Nanobody design against a Desulfovibrionaceae DUF4911 domain-containing protein

The starting design is a 116-residue nanobody (VHH) that sits against a helix of its target, a DUF4911 domain-containing protein from Desulfovibrionaceae. All structures and binding outcomes here are computational estimates, and none has been measured.

Target sequence: MARKRRPRPCPPPPAQSGRTYVQIKPSDIAMFRFLLEAEDNLALFTIADRFRGVLLLRYSPHQEREFREFMAGLGKEMDIVFLPDPAVSA

Starting design: EVQLVESGGGLVQAGGSLRLFCAASGFTVSDYLMAWLRQAPGKRREWVALINSGGRLLYADSVKDRFTISRDNAKNTVSLQMNSLKPEDTAIYFCARGAEGGGMLWGQGTQVTVSS

Backbone model:
Amino acid sequence: MARKRRPRPCPPPPAQSGRTYVQIKPSDIAMFRFLLEAEDNLALFTIADRFRGVLLLRYSPHQEREFREFMAGLGKEMDIVFLPDPAVSA
Amino acid sequence: EVQLVESGGGLVQAGGSLRLFCAASGFTVSDYLMAWLRQAPGKRREWVALINSGGRLLYADSVKDRFTISRDNAKNTVSLQMNSLKPEDTAIYFCARGAEGGGMLWGQGTQVTVSS
């Protein structure tokens, strides 16, 4: 239901996981993975390009705030560049 | 066979010091990220210190300036010097090996108890 049937009584359930691509130094991949796993695996971790340090992170929409806070805190320890989603950019 | 064995835990009074040791076999500690984590009763396991293969160190805010992680490549060990211990440092301390591909290896843990 994209439109309200009446004054919106509740939001729809999350349909899909969130995802983001990031680029970090390849030498920081092990540290990133360790810290992510220690945070109760707030996101699933996939190495999309090991040589360039490109990672795909998928997270529950219910945990997006916690994921964003984790990423912000980690940005104090390493350089993290958020990349456009390849499926959206041509 | 790949193993991690922790030692050096015990009972100490608040303000005291302990040094924990982690002996690794089946791999070289300097090739991996090595870390210490702890778990207090009824709490989530939390990381406290790490050293990556390049020698970069990171500490949790709760232990910064009190704990020191170090690596002895000749003995293939990692250690944790814990100073100015507080009762809230009471936990089982685990040594862990991390890798880029995942698959954390854990030791069995060593108990640290800090009495007030």

Residues are numbered sequentially along each chain, not by an antibody numbering scheme.

The target's helix presents a hydrophobic patch around M31 and F34. The binder's L33 and A35 in CDR1, L50 in CDR2, and framework residues L37 and W47 all rest on target F34, with L33 and L50 also covering target M31. In CDR2, binder R56 forms a salt bridge with target D28, and binder L58 lies against target L35 and E77. From CDR3, binder M104 meets target F34 and E37, while binder E100 reaches target I29 and R50.

Candidate 1. E100->T + G102->E changes the binder's CDR3, where E100 lies against target I29 and forms a salt bridge with target R50, and G102 only grazes target R33 and E37. In this variant, the bond with the target is predicted to be weaker than in the starting design. No reliable pose emerges, so the new contacts are unknown. Threonine cannot keep the salt bridge, and the new glutamate may be repelled by target E37, but the two effects cannot be separated. The starting design stays.

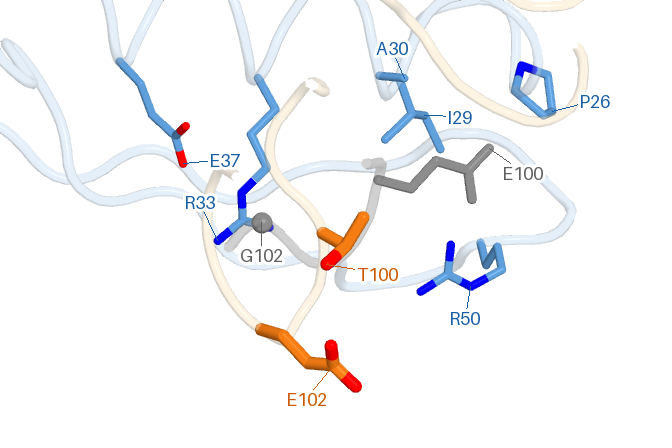
E100->T + G102->E laid onto the earlier design's pose near target I29, R33, E37 and R50, with old side chains in gray, new ones in orange and target residues in blue. Only one of the repeated predictions is pictured each time, with dashes for its possible hydrogen bonds; the text follows the consensus of the predictions, so the two can differ.

Candidate 2. A99->W + G102->W puts tryptophans at two small CDR3 positions. Binder A99 brushes target A30 and R33, and G102 brushes target R33 and E37. Against the target, the pair is predicted to make a worse binder, and it is dropped. The variant cannot be placed with confidence. Two large indole rings may crowd the loop or change its shape, though either swap alone could be responsible.

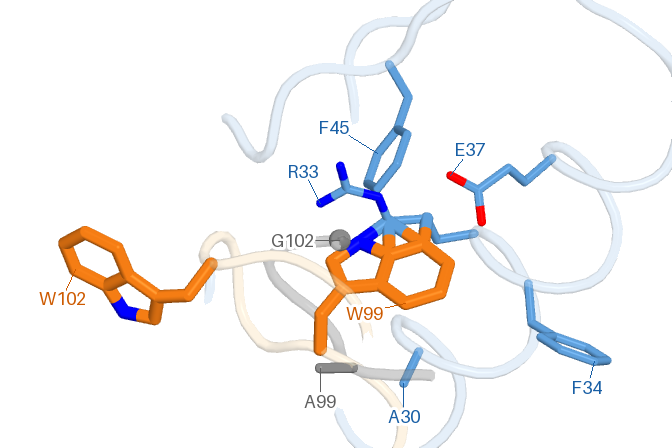
A99->W + G102->W, with target A30, R33, F34, E37 and F45.

Candidate 3. L33->I alters a CDR1 residue of the binder that rests on target A30, M31 and F34. Here is what the swap does: it raises predicted affinity by a large margin, and the variant becomes the best design so far. Isoleucine touches the same target residues, and the differences appear elsewhere. Binder L37 now meets target A38, and binder W47 lies against target E39 and makes a backbone hydrogen bond to it. The salt bridge from binder E100 to target R50 is lost. Isoleucine branches closer to the backbone than leucine does, which may let the binder settle on the helix in a way that brings its framework closer.

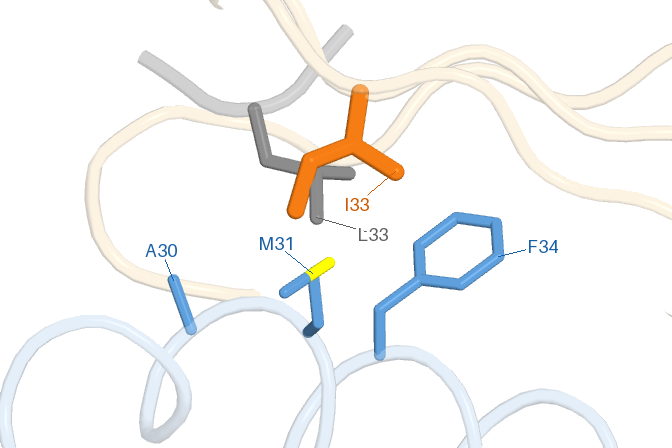
L33->I, with target A30, M31 and F34.

Candidate 4. N52->S shortens a CDR2 side chain of the binder that lies against target M31. The modelled bond with the target is much weaker than in the best design so far, and the swap is not kept. There is no dependable pose to inspect. Serine is still polar, but it may be too short to cover the methionine, or it may lose hydrogen bonds by which the asparagine amide shapes the loop.

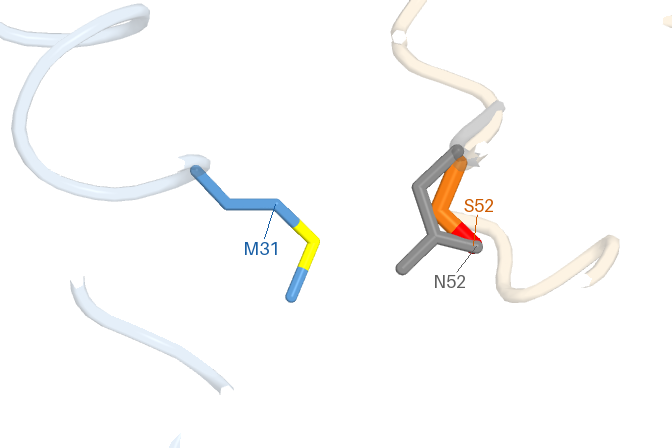
N52->S laid onto the earlier design's pose, with target M31.

Candidate 5. L58->E places an acid in the binder's CDR2, where leucine now contacts target M31 and E77. This makes for a far worse binder in the prediction, so L58 stays. The nanobody adopts a different pose, in which E58 lies against target F34. In the earlier pose, the carboxylate would sit between a nonpolar methionine and another negative charge, which probably explains the move.

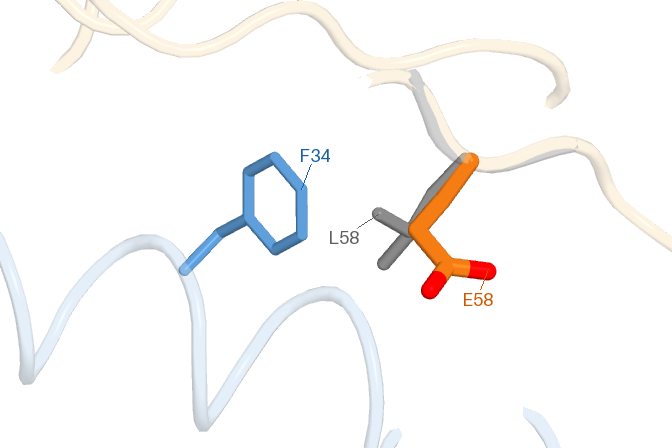
L58->E with the old binder laid onto the new pose, showing target F34.

Candidate 6. N52->I + L58->M changes both of those CDR2 positions, binder N52 on target M31 and binder L58 on target M31 and E77. Together the swaps sharply lower predicted affinity, and neither is carried forward. The complex has no well-defined arrangement. Both new side chains are hydrophobic and might seem suited to a methionine neighbour, so the result suggests that shape, or the amide at position 52, matters more than nonpolar character alone. The cost cannot be assigned to either swap.

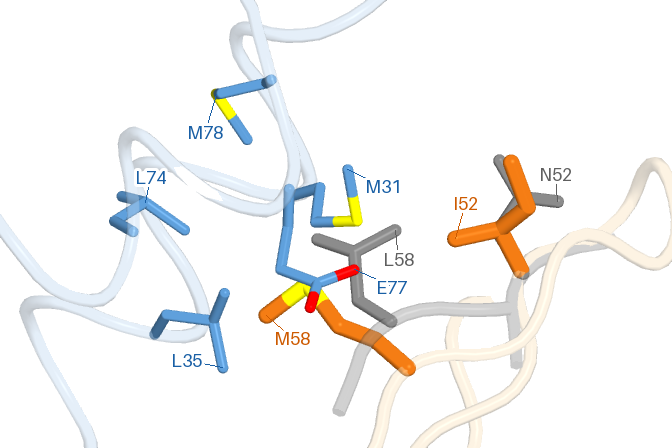
N52->I + L58->M, with target M31, L35, L74, E77 and M78.

Candidate 7. R56->Y + M104->H involves both CDR2 and CDR3. Binder R56 forms a salt bridge with target D28, lies along target M31 and hydrogen-bonds to the backbone of target E77. Binder M104 covers target F34, E37 and A38. The bond with the target is expected to be far weaker than in the best design so far, which stays. No trustworthy pose is found. Tyrosine lacks the charge needed to pair with target D28, and histidine brings a polar ring to a largely nonpolar contact. Either or both could account for the loss.

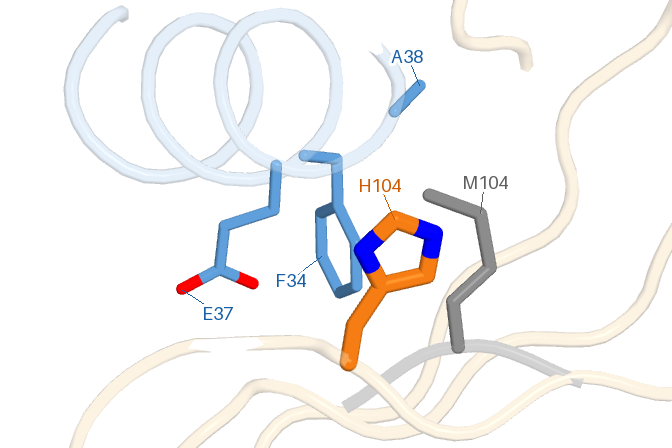
M104->H, with target F34, E37 and A38.

Candidate 8. N52->S + L58->F pairs a smaller residue with a larger one in the binder's CDR2, where both old side chains touch target M31 and L58 also touches target E77. The combination makes for a much worse predicted binder and is set aside. Its position on the target is unresolved. N52->S alone already causes a large loss, so this shows only that phenylalanine at 58 does not rescue it.

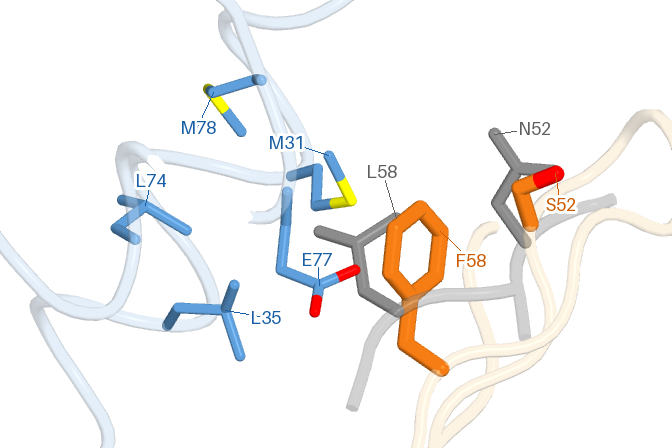
N52->S + L58->F, with target M31, L35, L74, E77 and M78.

Candidate 9. G102->H + M104->I returns to the binder's CDR3, where G102 skims target R33 and E37 and M104 rests on target F34, E37 and A38. The pair raises predicted affinity, and both swaps join L33->I in the best design so far. I104 keeps the methionine's partners, while H102 makes no consistent contact with the target. In the binder's framework, R44 now meets target E66 and W106 meets target A38, although binder G103 loses a backbone hydrogen bond to target E37. A less flexible hydrophobic side chain at 104 may seat better on the helix, or replacing the glycine may steady the loop. Neither swap is tested alone, so neither can take the credit.

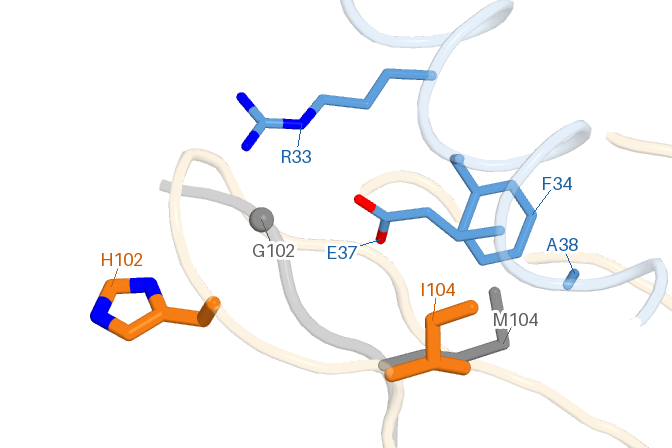
G102->H + M104->I, with target R33, F34, E37 and A38.

Candidate 10. G98->D adds a side chain at a CDR3 position where the binder makes only glancing contact with target F34. In this variant, the computed bond with the target is stronger than in the best design so far, and the swap is carried forward. D98 lies against target F34 and forms a salt bridge with target R33. It likely helps by filling space beside the aromatic ring and bringing a negative charge near the arginine.

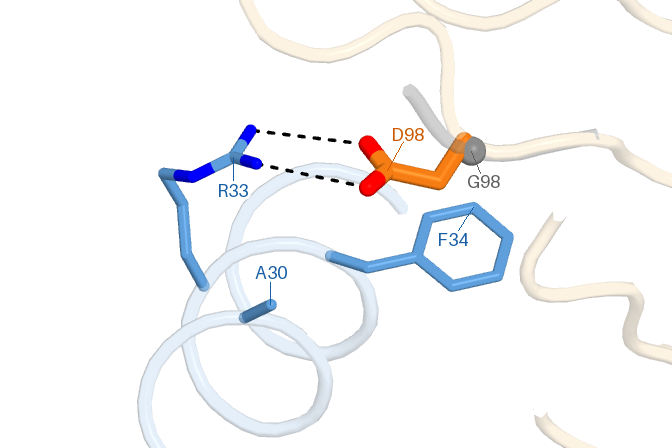
G98->D, with target A30, R33 and F34.

Candidate 11. A96->S adds a hydroxyl to a small binder residue at the base of CDR3 that touches target F34. Against the target, this makes for an essentially unchanged binder in the prediction, so A96 is retained. Serine keeps the contact with target F34. The position seems to accept either small side chain, with no evident benefit from the hydroxyl.

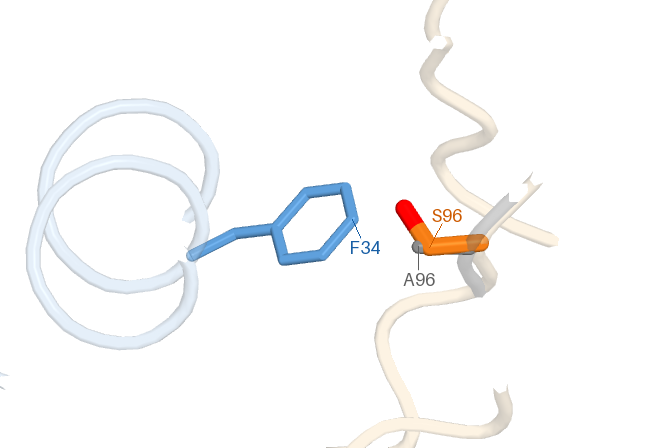
A96->S, with target F34.

Candidate 12. G101->R puts a long, positive side chain in the binder's CDR3, where glycine just reaches target R33. The swap leaves predicted affinity about where it was and is not adopted. R101 finds no lasting partner on the target, while neighbouring binder E100 comes to rest against target R33. The new arginine probably points toward solvent, where it neither helps nor interferes.

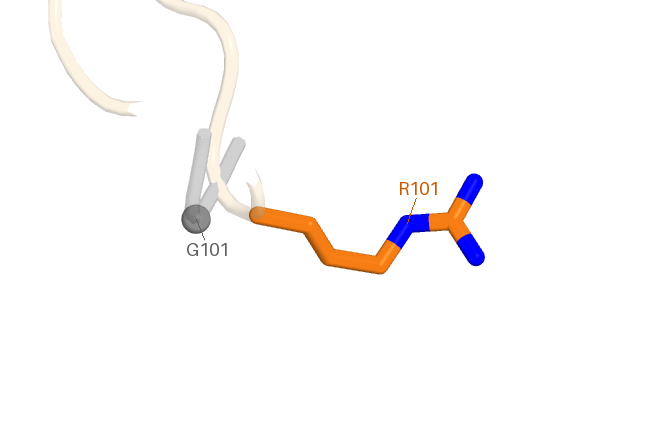
G101->R, with no target residue close enough to be drawn.

Candidate 13. R56->P replaces the binder's CDR2 arginine that pairs with target D28, covers part of target M31 and hydrogen-bonds to the backbone of target E77. The predicted bond with the target is far weaker than in the best design so far, so R56 stays. No convincing pose remains. Proline has neither the reach nor the charge for those interactions, and its ring may also distort the loop. The result agrees with candidate 7 in suggesting that this arginine is an anchor.

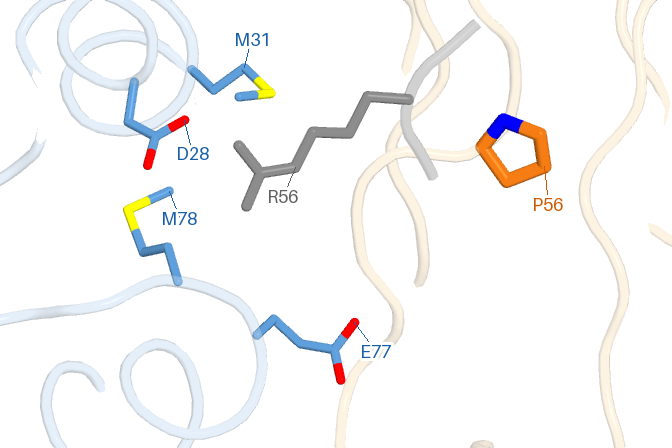
R56->P laid onto the earlier design's pose, with target D28, M31, E77 and M78.

Candidate 14. A35->K changes a small CDR1 residue of the binder that sits directly on target F34. This is expected to make a much worse binder, and it is discarded. The variant has no settled placement on the target. Position 35 lies in the middle of the hydrophobic contact, where a lysine would probably find too little room and no partner for its charge.

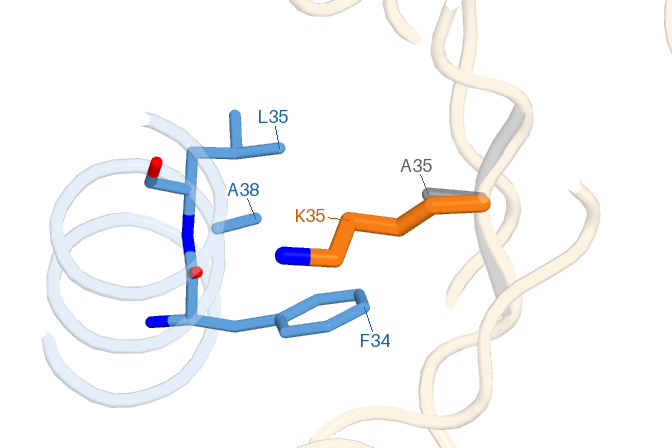
A35->K laid onto the earlier design's pose, with target F34, L35 and A38.

Candidate 15. R97->L swaps a charged residue for a hydrophobic one near the start of the binder's CDR3, where the arginine hardly contacts target F34. The swap greatly lowers predicted affinity and is not kept. No pose can be assigned with confidence, and so slight an original contact does not explain the loss. R97 may instead support the shape of CDR3 from within the nanobody.

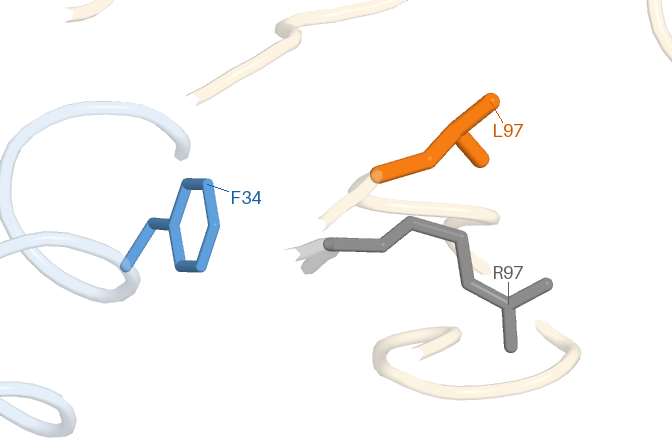
R97->L, with target F34.

Candidate 16. E100->S removes a negative charge from the binder's CDR3, at a residue that by now only brushes target R33. The modelled bond with the target is about as strong as in the best design so far, which is left as it is. Serine makes the same light contact. With the salt bridge to target R50 gone since candidate 3, the glutamate appears to contribute little.

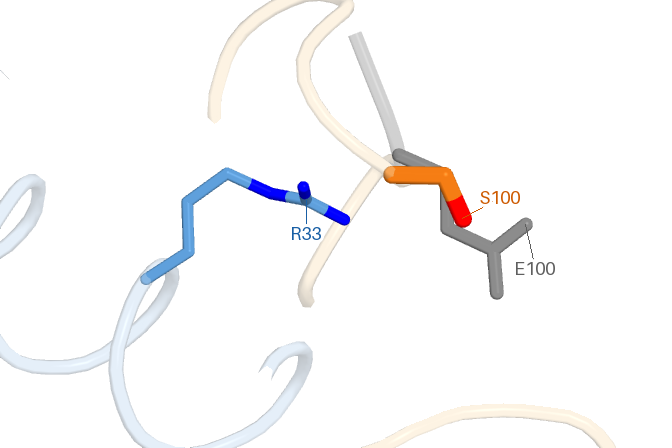
E100->S, with target R33.

Candidate 17. D98->E + E100->D lengthens one acid in the binder's CDR3 and shortens another. D98 forms a salt bridge with target R33 and touches target F34, while E100 grazes target R33. The pair makes for a binder of about the same predicted strength and is not carried forward. E98 stays on target F34 but no longer forms the salt bridge, and D100 has no regular contact with the target. This suggests that the benefit at 98 does not depend strictly on the salt bridge, and may come from contact with target F34 or from having a negative charge nearby.

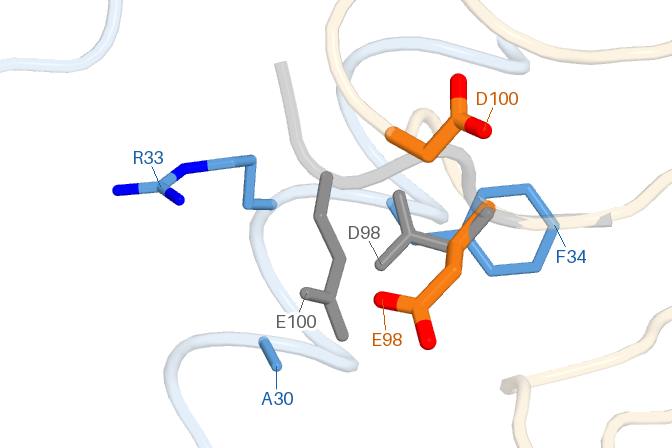
D98->E + E100->D, with target A30, R33 and F34.

The best design overall is candidate 10, which carries L33->I + G98->D + G102->H + M104->I. It is predicted to bind far better than the starting design, and its interface is modelled with confidence.

Final design: EVQLVESGGGLVQAGGSLRLFCAASGFTVSDYIMAWLRQAPGKRREWVALINSGGRLLYADSVKDRFTISRDNAKNTVSLQMNSLKPEDTAIYFCARDAEGHGILWGQGTQVTVSS

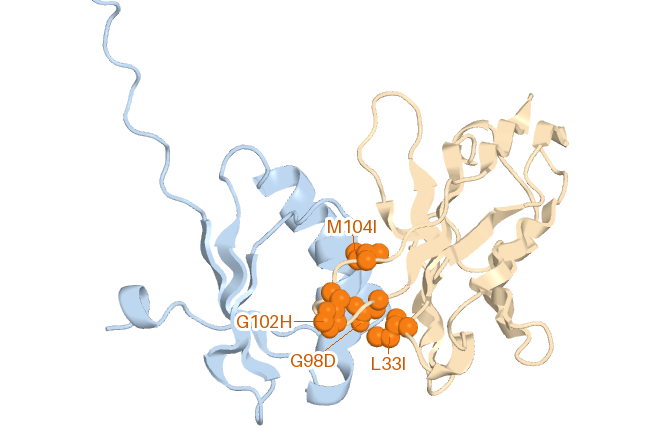
The whole final complex, with the target in pale blue, the binder in pale orange and the side chains that differ from the start as orange spheres.

Against this target, the predictions favor a close, mostly hydrophobic fit around target M31, F34, L35 and A38. On the binder, that means isoleucine at 33, small residues at 35 and 96, leucine at 50 and 58, and a nonpolar side chain at 104, where isoleucine accompanies H102. Around this core, they favor asparagine at binder position 52 against target M31, arginine at 56 for target D28 and the backbone of target E77, and an acid at 98 beside target R33 and F34.

The binder's framework also carries much of the modelled interface. Its L37 and W106 rest on target A38, and its W47 lies against target L35, F70 and L74. At the rim, binder R45, D61 and K64 form salt bridges with target D40, K76 and E77 respectively, although none of these framework positions is varied here.

The predictions argue against a long, charged side chain at binder position 35, an acid at 58, and replacing N52, R56 or R97. Tryptophans at 99 and 102 together are also disfavored. Binder positions 100 and 101 tolerate the swaps tried on the later design, but show no predicted gain from them.